# Editing an antibody Fv against a Lactobacillales effector-binding domain

The target was a Lactobacillales protein containing a bacterial transcription activator effector-binding domain, and the sequence may cover only one domain.

Target: MNEQRFTMMNLASREMVGNIQDIIEIVSTVELNNYGEGRFQNGPTMVEFKPTEIENEEQTFKVYLPINEEVSGEGNDGVNWKWIPELDIKKVLRSRVPFDEGIETKLEEMKSYLQENSIPYEDRLILLFSKIYEEYWVDLVIPYV

Starting Fv: VH: EVKLEESGGGLVQPGGSMKLSCAASGFTLEINLFDWVRQSPEKGLEWVAEISKNPDETAIHYAESVKGRFTVSRDDSKSSVYLQMNSLRAEDTGIYYCSGFGLNYWGQGTLVTVSA VL: QVVLTQSPGIMSASPGEKVTITCSASSSVDEMYWFQQKPGTSPKLWIYSTSKLASGVPARFRGSGSGTSYSLTISRMEAEDAATYYCQQDDSDLYTFGGGTKLEIK

Backbone model:
Amino acid sequence: MNEQRFTMMNLASREMVGNIQDIIEIVSTVELNNYGEGRFQNGPTMVEFKPTEIENEEQTFKVYLPINEEVSGEGNDGVNWKWIPELDIKKVLRSRVPFDEGIETKLEEMKSYLQENSIPYEDRLILLFSKIYEEYWVDLVIPYV
Amino acid sequence: EVKLEESGGGLVQPGGSMKLSCAASGFTLEINLFDWVRQSPEKGLEWVAEISKNPDETAIHYAESVKGRFTVSRDDSKSSVYLQMNSLRAEDTGIYYCSGFGLNYWGQGTLVTVSA
Amino acid sequence: QVVLTQSPGIMSASPGEKVTITCSASSSVDEMYWFQQKPGTSPKLWIYSTSKLASGVPARFRGSGSGTSYSLTISRMEAEDAATYYCQQDDSDLYTFGGGTKLEIK
């Protein structure tokens, strides 16, 4: 668990609606669809949402794909991608966990650290998904103030 | 007990040099984002410099008023950050604070007086 | 870079009076931060993201504003509120502070 600056470059972004409990299926689907469009990722898939809404049956997410070529907004697949040259958040708390060990436990640990130290933070969670061998590892990123 | 502790202030002549230190202790996590902020009666609070790490590289920023004269550096093995101040001017006089986790934690400050 | 101008520079208020301190930005900023500093101590984050109170800050404090015009309001002055208040913005990695407002108790 570290505090740091969080900067990601050259992102194709879209909004989605779904259940966050299906996050791995969401990530896998987005990655397969992007590959099917002939585009290659240059970094981890990211998902952003409000952790206070995690118990809702449906949530709005932002999904980001790092791609080293600009993606224009309209497509024949019905997906409207927004190009973000830079996502830059100066102050974050970041931690990494194997997906199978539970994101919720790590999230509560991170929130407890900020609360115990009286550090205000946003209702905003960014997850970065990396597949190492056959396992997902997830970075949790919480912007703090 | 968590704290940031500045040291190295004192009296210095115009054109002189001085190095400030800030040591972090008692924190469960190592601080990545450090800032230097100074305070004088004439100007109040003035941000001076910032140092942090993105995953594999150091990011450093300076206020325009000190750019080219001040250098910020860090030694993570000592949980410390430093401010090397060169070509000091009378307007650099003030209390220098170290801050961590952005501006959420502040040390007690160290006084720098630049006077003939 | 963004210049923050606070008004007034110094003011006094009696217990129970409403206090308003203003902060003007030379160009539009997304949000404003406020710090409280008492003599002999380091500044403390008081209000963040324009209107949110830091931990332990009394509910009589309020932050408001947008664009180039921001304010800190105390609904009823208490003796413990006597301090210097600084506005602060962090746009584009270049932090700037206002000149400060010294608030005294009558």
């Amino acid at each position: 668990m570290n505090e740091q600056r969080f900067t990601m470059m050259n992102l194709a972004s879209r909004e989605m609606v779904g259940n966050i409990q299906d996050i791995i299926e969401i990530v896998s689907t987005v990655e397969l669809n992007n590959y099917g469009e002939g585009r290659f990722q240059n970094g981890p898939t990211m998902v952003e949402f409000k952790p206070t809404e995690i118990e809702n049956e449906e949530q709005t997410f932002k999904v980001y794909l790092p791609i080293n070529e600009e993606v224009s907004g309209e497509g024949n697949d019905g997906v409207n991608w927004k190009w973000i040259p830079e996502l830059d958040i100066k102050k974050v708390l970041r931690s990494r966990v194997p997906f199978d060990e539970g994101i919720e436990t790590k999230l509560e640990e991170m929130k407890s650290y900020l609360q115990e130290n009286s550090i205000p933070y946003e209702d905003r969670l960014i997850l970065l998904f990396s597949k190492i061998y056959e396992e997902y590892w997830v970075d949790l990123v919480i912007p703090y103030v | 007990e968590v704290k940031l502790e500045e040291s190295g202030g004192g009296l210095v002549q115009p054109g002189g040099s001085m190095k400030l230190s800030c040591a972090a202790s008692g924190f469960t996590l190592e601080i990545n984002l450090f800032d230097w902020v100074r305070q004088s009666p004439e100007k109040g609070l003035e941000w001076v410099a910032e140092i942090s790490k993105n995953p594999d590289e150091t990011a450093i920023h300076y206020a325009e008023s000190v750019k080219g004269r001040f250098t910020v550096s860090r030694d993570d093995s000592k949980s410390s950050v430093y401010l090397q101040m060169n070509s000091l001017r009378a307007e650099d006089t003030g209390i220098y604070y170290c801050s961590g986790f952005g501006l959420n934690y502040w040390g007690q400050g160290t006084l720098v007086t630049v006077s003939a | 870079q963004v210049v923050l101008t606070q008004s007034p520079g110094i003011m006094s208020a009696s217990p129970g009076e409403k206090v308003t301190i203003t902060c003007s930005a030379s160009s539009s900023v997304d949000e404003m931060y406020w710090f409280q500093q008492k003599p002999g101590t380091s500044p403390k984050l008081w209000i963040y993201s324009t209107s949110k109170l830091a931990s332990g800050v009394p509910a009589r404090f309020r932050g408001s504003g947008s664009g180039t015009s921001y304010s800190l309001t105390i609904s009823r002055m208490e003796a413990e509120d006597a301090a210097t208040y600084y506005c602060q913005q962090d746009d584009s990695d270049l932090y700037t502070f206002g000149g400060g407002t010294k608030l005294e108790i009558k």

All structures and binding effects here are computed predictions, not measurements, and may be mistaken. Numbering is sequential along each chain. Binder residues are marked VH or VL, and unmarked residues are the target's.

The site joined the target's two ends to a helix and nearby loops. VH CDR1 met Met1, Glu3 and Tyr113, while VH CDR3 reached Asn117, Ile119 and Tyr144. VL covered Pro120 and Val145. Salt bridges linked VH Glu50 to Lys90 and VL Asp93 to Arg5.

Each round was compared with the reference, the best design up to then.

## Round 1: VH G102E

VH G102E greatly reduced predicted binding. VH Gly102, in CDR3, had only grazed Lys91 and Tyr144, and the variant could not be placed reliably. Glutamate might have paired with the lysine, but probably lacked room.

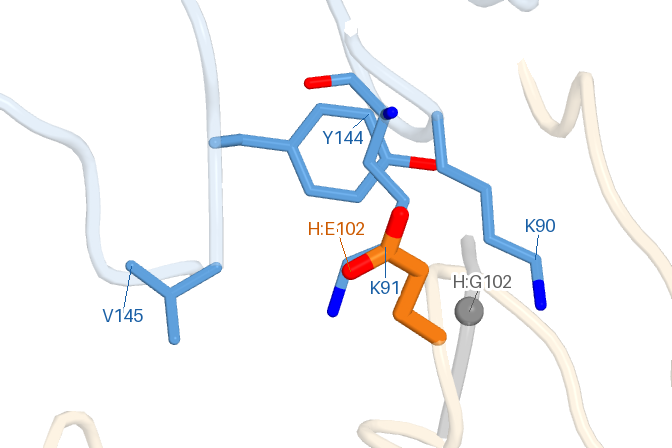
VH G102E on the reference pose near Lys91 and Tyr144, with the old side chain gray, the new one orange and target residues blue. Dashes in these pictures mark polar contacts in a single prediction; a bond that most other predictions lack is treated as absent in the text.

## Round 2: VH L29I, VH E30H, VL S49Y

With VH L29I, VH E30H and VL S49Y, predicted binding improved, and this design became the reference. In CDR1, VH Ile29 kept the leucine's contacts with Met1 and Tyr113 and added Asn2. VH His30 made only light contact, but removed a negative charge beside Glu3.

In CDR2, VL Ser49 had just brushed Val145, whereas tyrosine was long enough to rest against it and hydrogen-bond to Glu122. Elsewhere, VH Tyr105 lost its bond to the Asn117 backbone. No single edit could be credited.

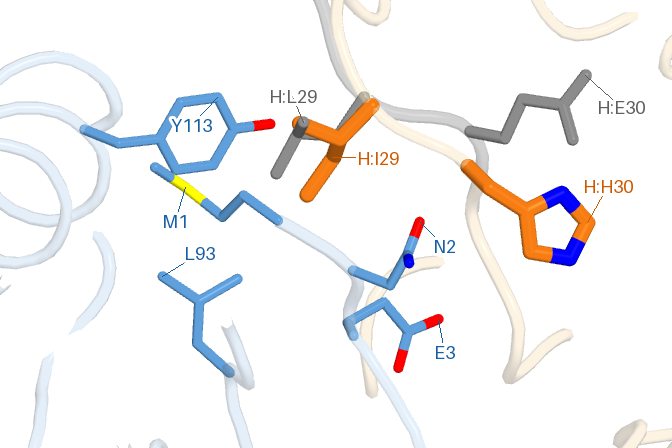
VH L29I and E30H beside Met1, Asn2, Glu3 and Tyr113.

## Round 3: VH P55L, VH F101P, VL Y48A

The combination of VH P55L, VH F101P and VL Y48A scored far below the reference, with no dependable pose. VH Pro55, in CDR2, had scarcely met Gln4. VH Phe101, in CDR3, had lain against Glu3, Tyr113, Ile119 and Tyr144, and framework VL Tyr48 against Pro120 and Val145. Removing both rings plausibly cost much nonpolar contact, though the effects were not separated.

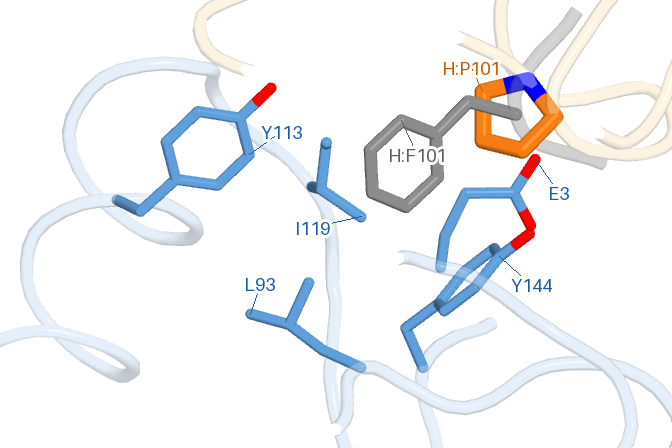
VH F101P on the reference pose among Glu3, Tyr113, Ile119 and Tyr144.

## Round 4: VH F101M

VH F101M raised predicted affinity and was carried forward. Methionine touched the same residues as phenylalanine, so its flexible, nonpolar chain may simply have fitted them better. VH Tyr105 gained a hydrogen bond to Tyr113 and contact with Asn117, while VH Asn32 lost contact with Gln4.

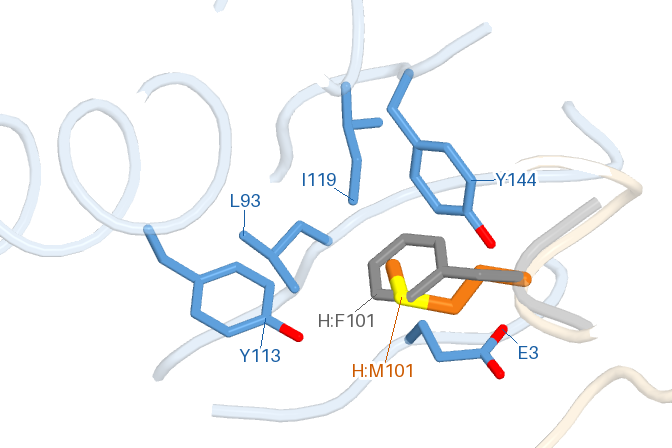
VH F101M among Glu3, Tyr113, Ile119 and Tyr144.

## Round 5: VL Y48D

The predicted effect of VL Y48D was strongly negative, and the pose became uncertain. The tyrosine had covered Pro120 and Val145. A short, charged aspartate was probably a poor partner for these nonpolar side chains.

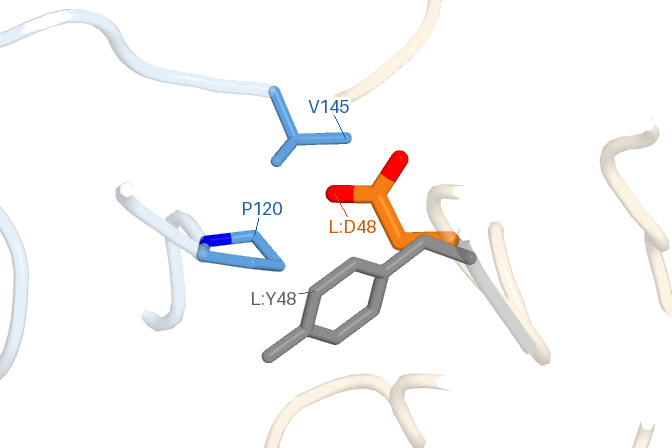
VL Y48D on the reference pose beside Pro120 and Val145.

## Round 6: VH N54D, VH M101L, VL Y49S

Predicted affinity fell sharply with VH N54D, VH M101L and VL Y49S, and no reliable complex emerged. VH Asn54, in CDR2, had only skimmed Arg5. Branched leucine may have fitted worse than methionine among Tyr113, Ile119 and Tyr144, and serine was presumably too short to keep the bond to Glu122. Any of the three could have contributed.

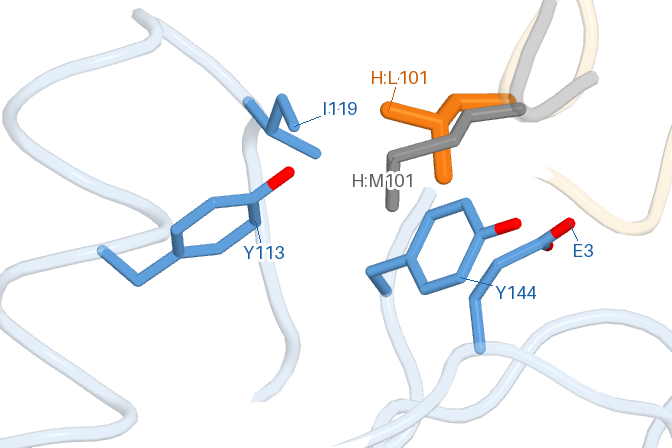
VH M101L among Glu3, Tyr113, Ile119 and Tyr144.

## Round 7: VH I29L, VH Y105W

VH I29L and VH Y105W left predicted binding essentially unchanged, so the reference stayed. Leucine, like isoleucine, contacted Met1 and Tyr113. In CDR3, tryptophan still lay against Asn117 and Ile119 but lacked the tyrosine's hydrogen bonds to Tyr113 and Asn117. Those bonds seemed dispensable, unless opposing effects cancelled.

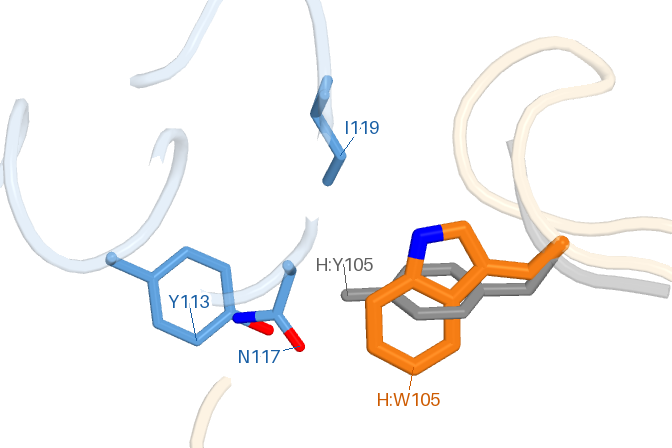
VH Y105W beside Tyr113, Asn117 and Ile119.

## Round 8: VH N32S, VH Y105W

Pairing VH N32S with VH Y105W improved predicted binding, and both entered the reference. The tryptophan behaved as before. In CDR1, serine kept the asparagine's contacts with Glu3, added a backbone-to-backbone hydrogen bond to it, and touched Gln4. VH His30 also bonded to the Glu3 backbone and met Asn2, while VH Asn54 bonded to the Arg5 backbone.

The smaller side chain may have let the loop settle along the target's N-terminal strand, although VH N32S was not tested alone.

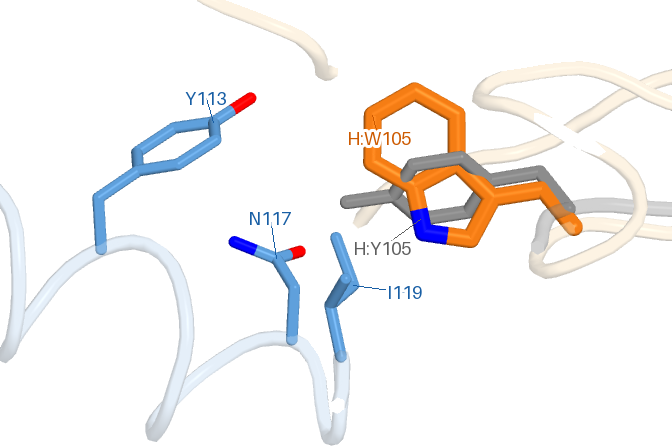
VH Y105W beside Tyr113, Asn117 and Ile119.

## Round 9: VH N104D

VH N104D scored far below the reference. The CDR3 asparagine had contacted Ile119 and hydrogen-bonded to the backbone of Val145. The variant took a different pose, with aspartate against Tyr133 and bonded to the backbone of Glu134, close to that residue's like charge. Aspartate lacks the amide's hydrogen-bond donor, which may explain why the original arrangement was lost.

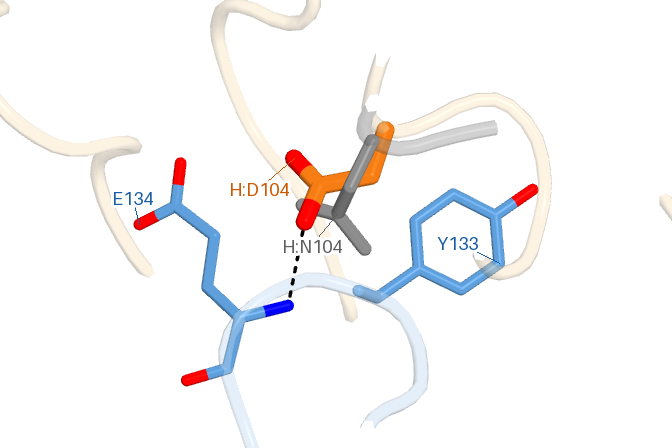
VH N104D near Tyr133 and Glu134, with the reference laid onto the variant's pose.

## Round 10: VH I31R

With VH I31R, predicted affinity dropped steeply and the binder's placement was unreliable. VH Ile31 had made only marginal contact with Glu3, so the contacts did not explain the loss. The isoleucine may have supported the shape of CDR1.

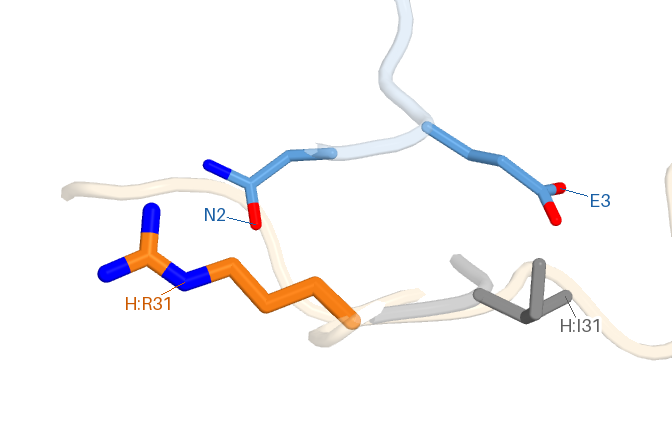
VH I31R near Asn2 and Glu3.

## Round 11: VH G102Y, VL Y48W

Together, VH G102Y and VL Y48W severely reduced predicted binding, leaving no trustworthy pose. The backbone of VH Gly102 had by now formed a hydrogen bond with Tyr144, and VL Tyr48 still covered Pro120 and Val145. Either enlargement could have crowded the interface.

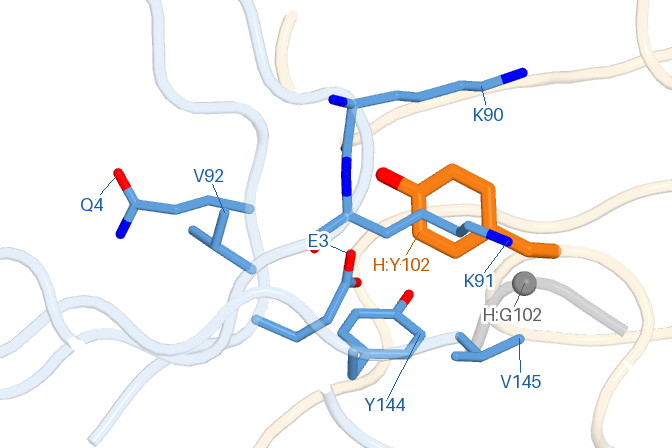
VH G102Y on the reference pose near Lys90, Lys91, Tyr144 and Val145.

## Round 12: VH L33E, VL Y95G

VH L33E with VL Y95G had a large negative predicted effect, and the complex was poorly defined. VH Leu33, in CDR1, had bonded to Glu3 through its backbone and leaned on Lys90 and Lys91, which VL Tyr95, in CDR3, only brushed. Lysine's long hydrocarbon stem may suit leucine better than glutamate, but removing the tyrosine could also have mattered.

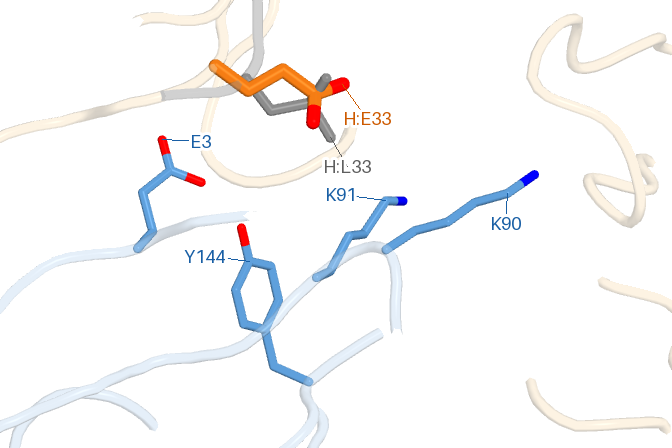
VH L33E among Glu3, Lys90, Lys91 and Tyr144.

## Round 13: VH S32G

Predicted affinity fell a long way with VH S32G. Glycine kept the backbone hydrogen bonds to Glu3 but lost the serine's close fit against Glu3 and Gln4, and VH Asn54 lost its bond to Arg5. A small side chain apparently served better than none, perhaps also by limiting loop flexibility.

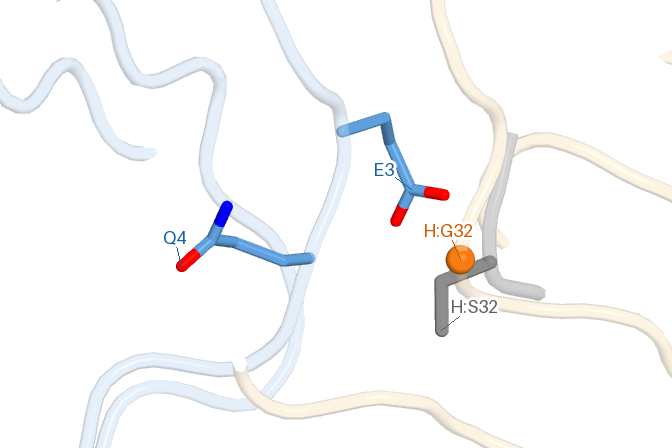
VH S32G beside Glu3 and Gln4.

## Round 14: VH I31R, VL D93Y

The variant carrying VH I31R and VL D93Y scored far below the reference and lacked a credible pose. Tyrosine could not replace the salt bridge from VL Asp93, in CDR3, to Arg5. However, VH I31R alone had already caused a large predicted loss, so the bridge's value remained unknown.

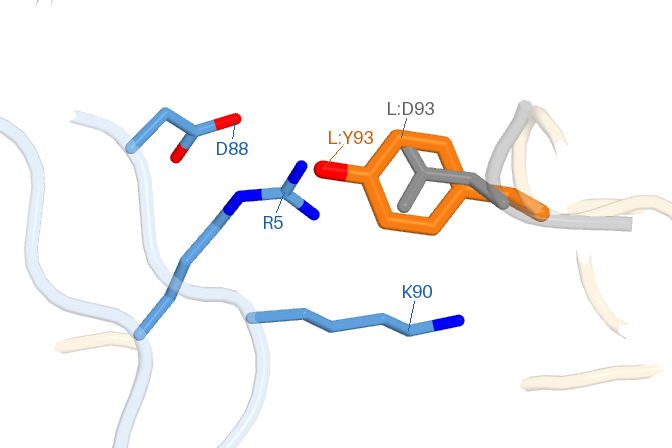
VL D93Y on the reference pose near Arg5, Asp88 and Lys90.

## Round 15: VH T28L

VH T28L markedly reduced predicted binding. Leucine rested against Tyr113, which threonine had hardly reached. Further along CDR1, however, VH Ser32 lost its close fit and backbone-to-backbone bond with Glu3, and VH Leu33 lost contact with Lys90. The local gain seemed to come at the cost of shifting the loop.

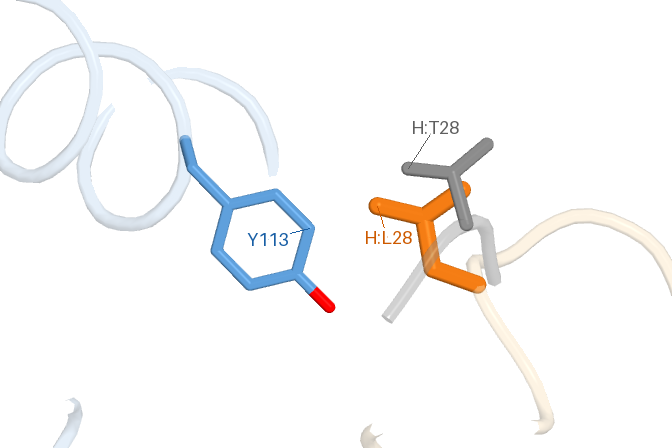
VH T28L beside Tyr113.

## Round 16: VH G102K

For VH G102K, the predicted effect was strongly negative, with no convincing pose. The glycine backbone had bonded to Tyr144. Since glutamate, lysine and tyrosine (the last alongside another edit) all fared badly here, limited space or a need for glycine's backbone flexibility was a likelier cause than charge.

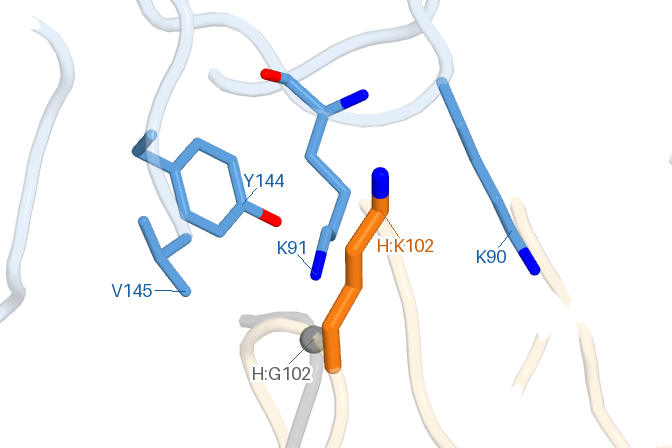
VH G102K on the reference pose near Lys90, Lys91, Tyr144 and Val145.

## What the predictions favor

The best design came from round 8, with a confidently modelled interface and predicted binding far above the start. It carried VH L29I, E30H, N32S, F101M and Y105W, plus VL S49Y.

Final Fv: VH: EVKLEESGGGLVQPGGSMKLSCAASGFTIHISLFDWVRQSPEKGLEWVAEISKNPDETAIHYAESVKGRFTVSRDDSKSSVYLQMNSLRAEDTGIYYCSGMGLNWWGQGTLVTVSA VL: QVVLTQSPGIMSASPGEKVTITCSASSSVDEMYWFQQKPGTSPKLWIYYTSKLASGVPARFRGSGSGTSYSLTISRMEAEDAATYYCQQDDSDLYTFGGGTKLEIK

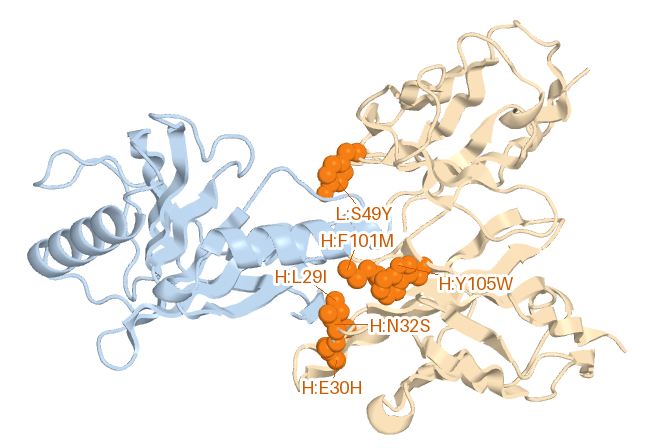
The final complex, with the target pale blue, the binder pale orange and side chains changed from the start as orange spheres.

Along the target's N-terminal strand, the predictions favored backbone hydrogen bonds from VH CDR1 to Glu3, with serine at VH 32 and a branched nonpolar residue at VH 29 against Met1 and Tyr113.

Around Ile119 and Tyr144, they favored methionine at VH 101, glycine at VH 102, a neutral amide at VH 104 and an aromatic ring at VH 105. Tyrosines at VL 48 and 49 covered Pro120 and Val145 and reached Glu122. VH Leu33 and the salt bridges to Lys90 and Arg5 were retained, but their separate contributions were not tested.

The predictions argued against bulky side chains at VH 102, aspartate at VH 104 or VL 48, and changes likely to unsettle VH CDR1: leucine at 28, arginine at 31 or glycine at 32.